# Recognition of a glutathione S-transferase by a nanobody

An arginine stands at the end of a helix in this glutathione S-transferase from Pseudomonadota, offering a partner a positive charge, a hydrocarbon stalk and a backbone for hydrogen bonding. The nanobody variants compared here address that helix and the neighbouring loops. Nothing was measured: all structures and effects on binding are a model's predictions.

Target sequence: MIDIWGRPTSICTQRVLWACTELDLEYNLTLASATMGDQGHISRGHAPYGIVDTAAYQVMNPNSTVPMIKDGSYTLWESNAIVAYLAMEYGAKTLYQNDSRVFSRSIQWMAWTNEHLEPSLHTLVMELVRLAEELRSLEAVEPARAEIARWLEVLDRHLINQPYVCGDTFTLGDITTGASVYRAHLFDACPPGLSNITKWQGKLSKRNGFLRHVAPREFHLG

Starting nanobody: QVQLQESGGGLVQAGGSLRLSCAASERILRYSEFGWYRQAPGKEREFVATINDQGSIEYADSVKGRFTISRDNAKNTVYLQMNSLKPEDTAVYYCAALLYLPLSDRLYWGQGTQVTVSS

A model of the two together, with the target as the first chain:
């Protein structure tokens, strides 16, 4: 049983939930995020998300952030570190072929995603979803889309002769990168001419972890 | 990183007014919420008011109609106007900021300012 603190609309929490489903791990998700107000995160309804600023939470995660996991007595935060831990502990053959070079290439793409896609995706989620329409800055949207598109061209070229980001098999690298590229599609930031990304996303869309946690039927970004 | 400094606390008679200020050490432009919390001796910290960068405001029921939160993004400052003060409002008042950063939301707290309401 993996205990997870997070929120289903968080891209970082989705990475962890997808990894758990790929590995057939039982988990318990406790809704949590940084919060303002005694009713939890005001902009997300009435779920009580206000536990990250408690002393009990901060003993486990000094940053007061989500996601965080507990696996027995072991606590870990940072979504990509969590996905890497789960792969190493439970899924060496499944998620990196028990090969340290496949593992490190997976980490490379996970870091690439955080560094080059997520800042612009953050702008898009804020300006297209989180902010009230009257407060939005549409001038920020197209530059963010263009920046994402530029980096997706790098990924599309990389996928010319291989079905997944680290080669012929699905790895933990596809989890982080795949979730973020799907959001790029939702925000119209993925140009239509990137045929290798389209084929790759088509393969990912058939996986239960993706369908359940990244692209559920009744998905709300936030 | 981000530091919050409250000011404007002090001693006031019941029925009086105070205005609290919270200055942030760095410019916090977009993608943020500010709030005020308070903690009386021997009690848990409780929510007072929040204001986000969208202008949405929420108050605790115990302060509605008496307290007003506002923010000045140009001065990077949040205010709490407290009117019709009661002895029950006596507490240390804390400013908080929630930043919506890429890949995480971050919550920062000020050091607090004492408000004492004498009967």
């Amino acid at each position: 049983m993996i205990d997870i603190w997070g929120r289903p609309t968080s891209i970082c929490t989705q990475r962890v939930l997808w990894a758990c489903t790929e590995l057939d791990l039982e988990y318990n998700l406790t809704l949590a995020s940084a919060t303002m107000g005694d009713q939890g995160h005001i902009s997300r309804g009435h779920a009580p998300y206000g536990i990250v600023d408690t002393a009990a939470y901060q003993v486990m995660n000094p940053n007061s952030t989500v996601p965080m996991i507990k696996d027995g007595s072991y606590t870990l935060w940072e979504s990509n570190a969590i996905v890497a831990y789960l792969a190493m502990e439970y899924g060496a053959k499944t998620l990196y072929q028990n090969d340290s070079r496949v593992f490190s290439r997976s980490i490379q793409w996970m870091a690439w995603t955080n560094e080059h896609l997520e800042p612009s995706l953050h702008t898009l989620v804020m300006e297209l979803v989180r902010l009230a329409e009257e407060l939005r800055s549409l001038e920020a949207v197209e530059p963010a889309r263009a920046e994402i598109a530029r980096w997706l061209e790098v990924l599309d070229r990389h996928l010319i002769n291989q079905p997944y980001v680290c080669g012929d098999t699905f790895t933990l690298g596809d989890i982080t990168t795949g979730a973020s590229v799907y959001r790029a599609h939702l925000f119209d930031a993925c140009p239509p001419g990137l045929s290798n990304i389209t084929k790759w996303q088509g393969k990912l869309s058939k996986r239960n972890g993706f369908l359940r946690h990244v692209a559920p039927r009744e998905f709300h970004l936030g | 990183q981000v530091q919050l400094q409250e000011s404007g606390g002090g001693l006031v008679q019941a029925g009086g007014s105070l205005r609290l200020s919270c200055a942030a050490s760095e410019r916090i432009l977009r993608y943020s919420e500010f709030g005020w919390y308070r903690q009386a001796p021997g009690k848990e910290r409780e929510f007072v008011a929040t204001i986000n960068d969208q202008g949405s405001i929420e108050y605790a029921d115990s302060v509605k109609g008496r307290f007003t939160i506002s923010r000045d993004n140009a001065k990077n400052t949040v205010y709490l106007q407290m009117n019709s003060l009661k002895p029950e409002d006596t507490a240390v008042y804390y400013c908080a900021a929630l930043l919506y950063l890429p890949l995480s939301d971050r919550l920062y707290w000020g050091q607090g300012t004492q408000v004492t309401v004498s009967s």

Numbering is sequential along each chain and follows no antibody scheme. The arginine is the target's R130, and its helix also carries E118, H122, M126 and E127. A separate target loop presents A34, T35 and M36. Each mutant makes one change to the reference, the best design up to that point.

## CDR3 and CDR1 around the helix

D105R, in CDR3, is predicted to bind better and becomes the reference. The aspartate forms salt bridges with the target's R7 and R130. The arginine brings like charge near them and hydrogen-bonds to the backbone of target G222, while the binder's Y37 loses its bond to the backbone of target G37. Charge pairing would suggest the opposite outcome; perhaps the salt bridges do not repay the cost of stripping water from the aspartate.

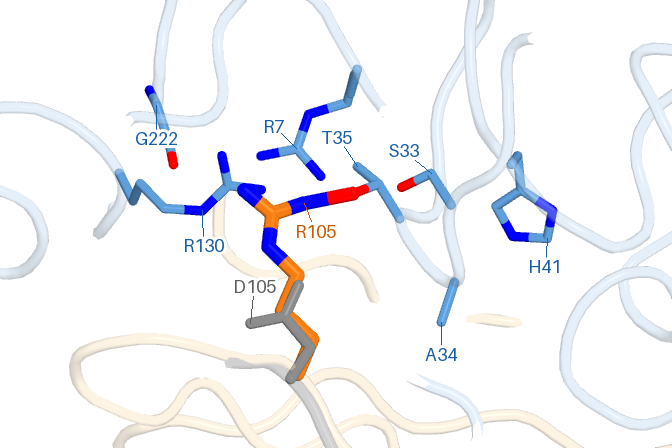
D105R near R7, R130 and G222, with the old side chain gray, the new one orange and target residues blue. The close-ups each come from a single predicted structure, whose polar contacts are dashed; the text goes by what most predictions agree on, which may be fewer bonds.

Y31T, in CDR1, is expected to be a far weaker binder. The tyrosine lies against the target's H122, M126, E127 and L131 and hydrogen-bonds to E127. With threonine, the nanobody cannot be placed reliably. The short side chain presumably cannot reach the same partners.

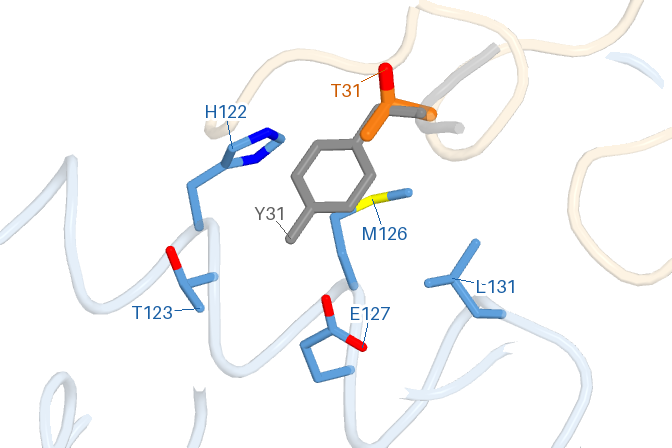
Y31T laid onto the reference pose, beside target H122, M126, E127 and L131.

## CDR2 at the end of the helix

The binder's D53L is expected to help greatly and is carried forward. The aspartate rests on target R130 and forms a salt bridge with it. Leucine nestles among the target's M126, R130 and L131, and its backbone hydrogen-bonds to that of A132. Elsewhere, binder Y37 regains its bond to target G37 and meets M36, which binder E33 leaves. The likely lesson is that the arginine's stalk and its neighbours form a hydrophobic patch, better suited to leucine than to a carboxylate.

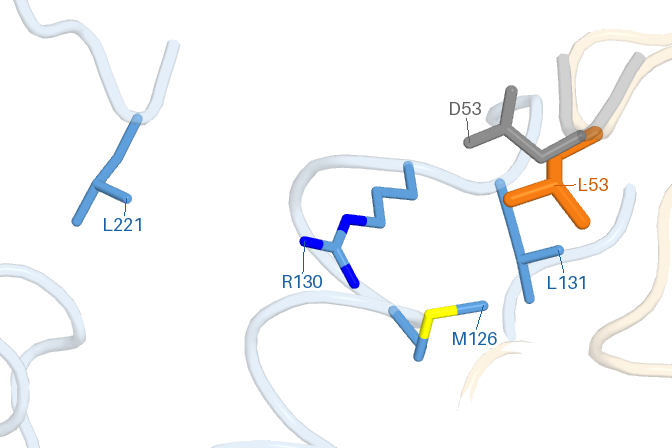
The binder's D53L among target M126, R130 and L131.

## The methionine loop and the tip of CDR3

F34Y, in CDR1, is predicted to bind about as well as the reference and is not kept. Either ring only grazes target M36, so the added hydroxyl appears to have little to do.

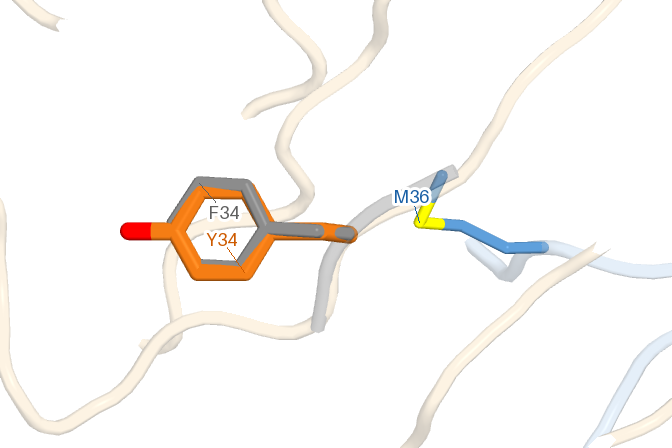
F34Y beside target M36.

L103Y, in CDR3, is expected to hurt badly. Leucine fits against the target's C12, N114 and E118. Tyrosine gains a hydrogen bond to N114 but gives up C12, and the binder's Y37 and P102 lose contact with target M36 and P119, respectively. The ring may be too large to sit here without disturbing other packing.

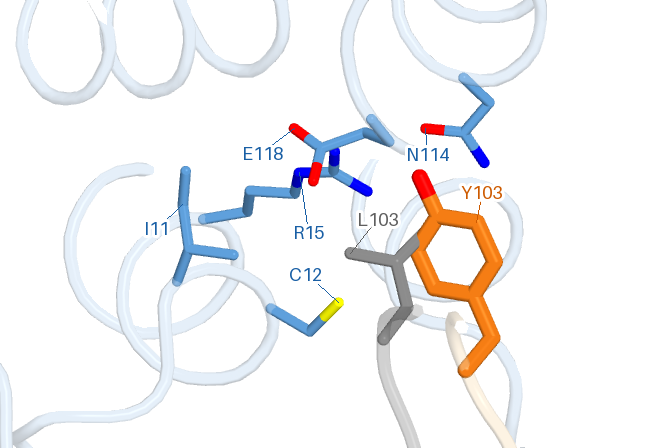
L103Y with target I11, C12, R15, N114 and E118.

E58S, in CDR2, is expected to make little difference, and glutamate stays. It has no lasting contact with the target, whereas serine hydrogen-bonds to target D38. The binder's Y37 trades its bond to target G37 for contact with P48, and binder T50 meets G37. These peripheral adjustments seem to bring no net gain.

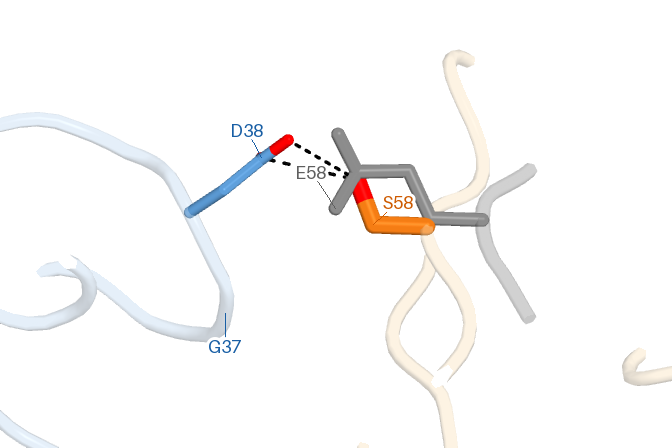
E58S near target G37 and D38.

With L98G, in CDR3, the nanobody is predicted to bind far worse. Leucine covers A34, T35 and M36 of the target loop, and the glycine mutant yields no trustworthy arrangement of the complex. Removing the side chain probably costs that packing and may also loosen CDR3.

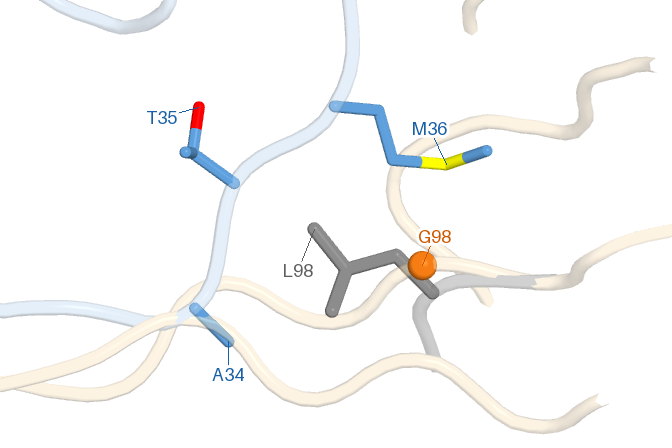
L98G laid onto the reference pose, beside target A34, T35 and M36.

P102F, further along CDR3, is expected to be a much weaker binder. Proline sits against the target's P119 and H122. Phenylalanine keeps H122 but leaves P119 for C12, N114 and E118, the surface used by binder L103, and the nanobody shifts. New contacts appear, including a salt bridge from binder R105 to target D53, but the binder's Y37, L98 and Y100 lose their respective contacts with G37, A34 and M126. Proline's compact, rigid ring plausibly keeps the loop in register.

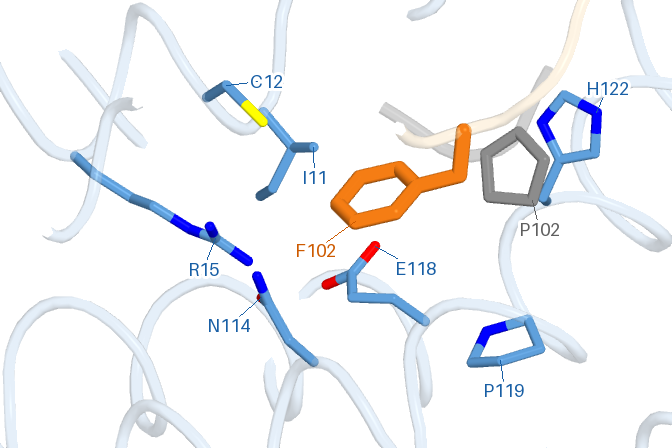
P102F with target C12, N114, E118, P119 and H122.

## CDR2 beyond the helix

G55L is expected to be a stronger binder and becomes the reference. Glycine makes no persistent contact, while leucine reaches the target's A132, E134 and L135. The gain probably comes from burying more surface next to the patch that binder L53 covers.

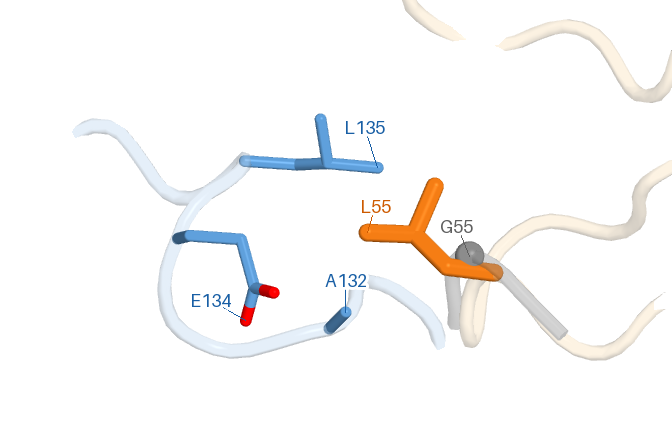
G55L against target A132, E134 and L135.

## CDR3 and CDR1 between loop and helix

R105Y is predicted to leave binding much as it is, so arginine remains. In the current reference, that arginine hydrogen-bonds to target S33 and the backbone of A34 and leans on A34, still close to R7 and R130. Tyrosine removes the like charge, bonds to the backbones of target A34 and S64, and lies against these residues and T65. The different contacts appear to be of similar worth.

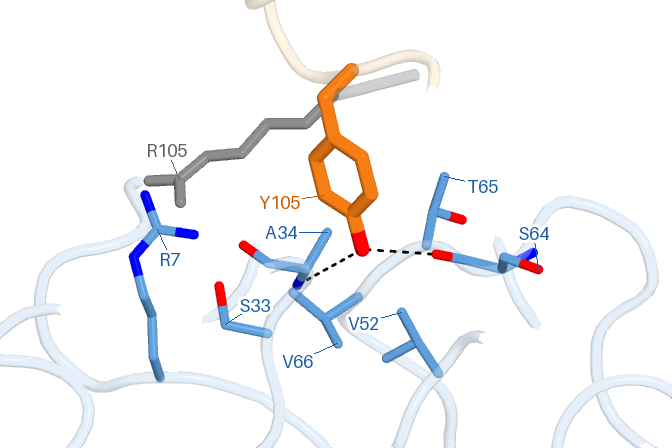
R105Y with target R7, S33, A34, S64 and T65.

L101R, in CDR3, is expected neither to help nor to hurt and is set aside. Leucine merely brushes target H122. Arginine hydrogen-bonds to it through its own backbone, which suggests that the side chain matters little.

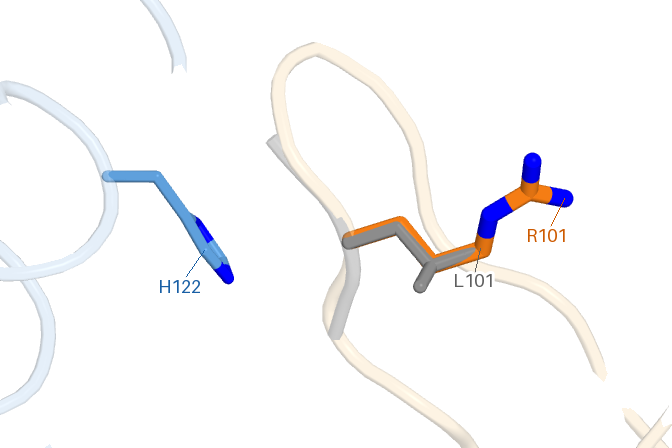
L101R beside target H122.

For F34I, predicted binding is essentially unchanged, and the reference stands. Isoleucine, like phenylalanine, scarcely reaches target M36. Binder E33 gains contact with M36, and binder F47 with target G37 and D38, to no evident benefit.

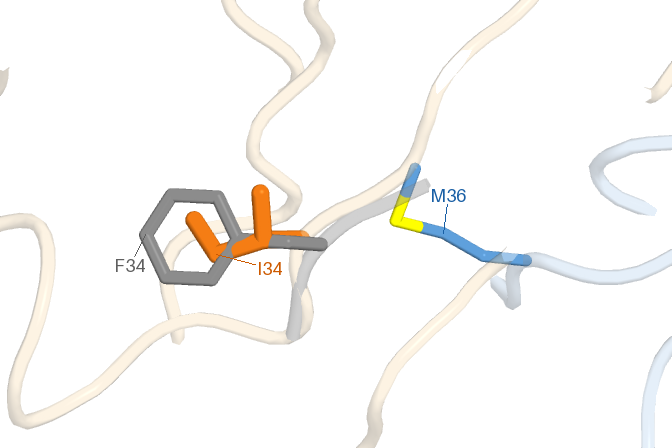
F34I beside target M36.

R105M is expected to be a comparable binder and is not adopted. Methionine keeps the packing against target A34 while shedding the hydrogen bonds and the like charge. Since arginine, tyrosine and methionine fare alike, the earlier gain at this position may reflect the removal of aspartate, or a larger side chain, more than anything peculiar to arginine.

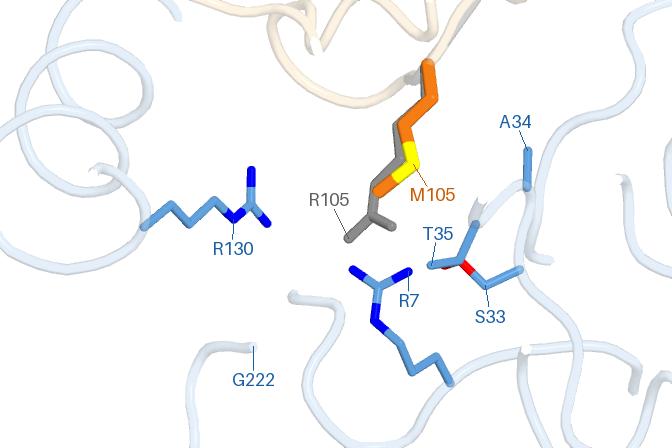
R105M with target R7, S33, A34 and R130.

## Hydrogen bonds along the helix

Y31F is predicted to bind far worse. Phenylalanine retains the ring but lacks the hydroxyl, the likely donor in the hydrogen bond to target E127, and no dependable binding geometry emerges. Taken with Y31T, this suggests that the position needs both the ring and the hydroxyl at its tip.

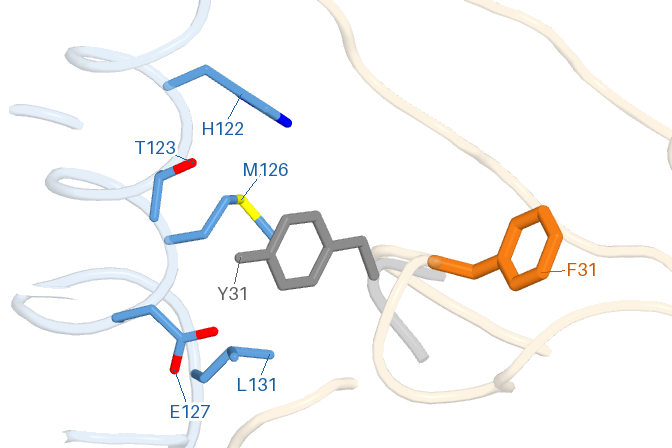
Y31F laid onto the reference pose, beside target H122, M126, E127 and L131.

Q54Y, in CDR2, is expected to hurt. Glutamine hydrogen-bonds to the backbone of target R130, whereas tyrosine only rests against that residue, and the nanobody moves. The binder's E33 and N52 replace its Y37 and T50 on target M36, binder L98 loses target T35, and binder R27 bonds to target S137. Glutamine's bond may help fix the position of CDR2.

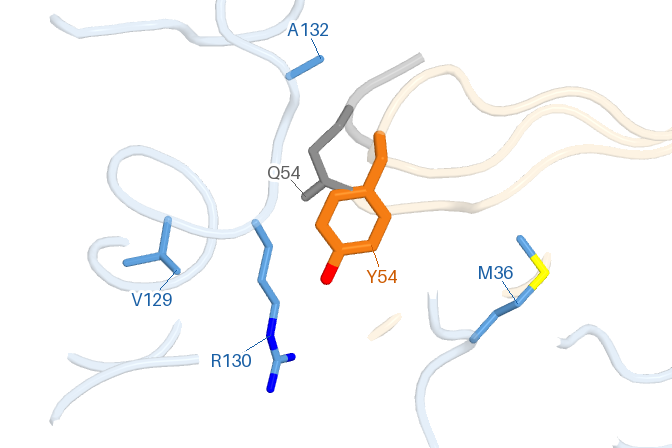
Q54Y with target M36, V129, R130 and A132.

## The rim of the interface

L107W, in CDR3, is predicted to bind about equally well and is not retained. Leucine skims the target's Y49 and D53, and tryptophan skims only the latter. Binder Y100 gains a bond to the backbone of target A34, while the binder's Y37 and L103 lose contact with M36 and C12, respectively. These effects may cancel.

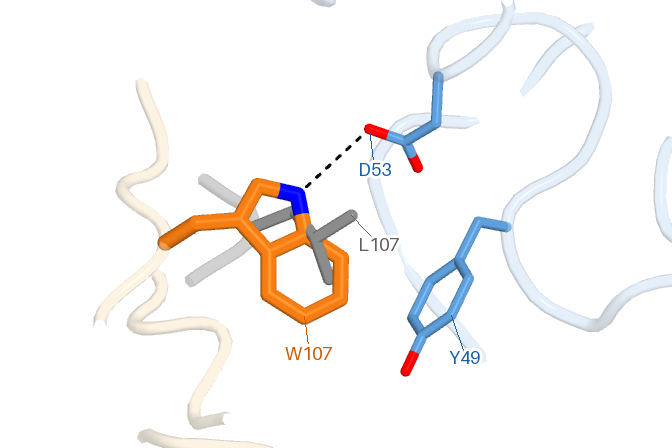
L107W near target Y49 and D53.

F34W is expected to have no appreciable effect, and phenylalanine stays. Even this large ring makes only glancing contact with target M36, although the binder's F47 and T50 now meet target G37. Position 34 seems too marginal to the interface for any of the side chains tried to matter.

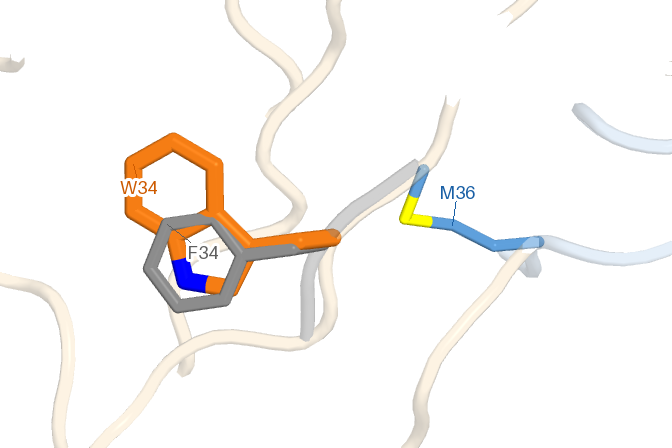
F34W beside target M36.

## The interface as a whole

The best design of the series combines D53L, G55L and D105R. It is predicted to bind far better than the starting nanobody, and its interface is modelled with confidence.

Final nanobody: QVQLQESGGGLVQAGGSLRLSCAASERILRYSEFGWYRQAPGKEREFVATINLQLSIEYADSVKGRFTISRDNAKNTVYLQMNSLKPEDTAVYYCAALLYLPLSRRLYWGQGTQVTVSS

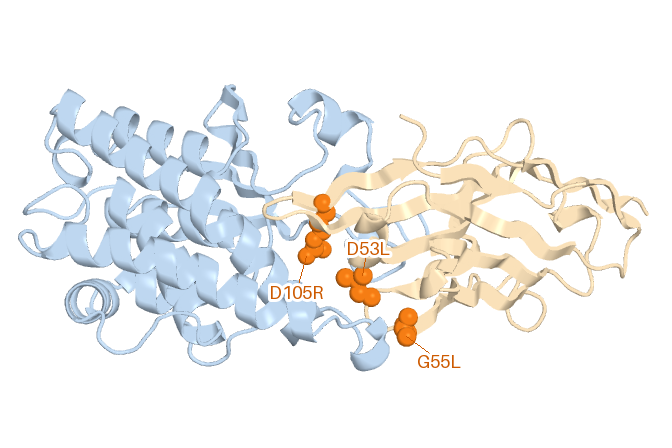
The final complex, with the target pale blue, the binder pale orange and the side chains that differ from the start as orange spheres.

The predictions favor a binder that covers the target's helix with close packing and well-placed hydrogen bonds. Binder position 31 calls for tyrosine, directed at target E127. Leucines at 53 and 55 suit the surface from target M126 to L135, with glutamine at 54 bonding to the R130 backbone. In CDR3, the preferred residues are leucine at 98 against the methionine loop, proline at 102 against target P119 and H122, and leucine at 103 against C12, N114 and E118. Binder Y100 also lies on the helix, though no mutant tests it.

Position 105 accepts arginine, tyrosine or methionine, and the changes tried at 34, 58, 101 and 107 offer little. The predictions disfavor aspartate at 53 or 105 despite its salt bridges, trimming the side chain at 31 or 98, and aromatic rings at 54, 102 or 103. Around target R130, they reward nonpolar fit and backbone hydrogen bonds above an opposing charge.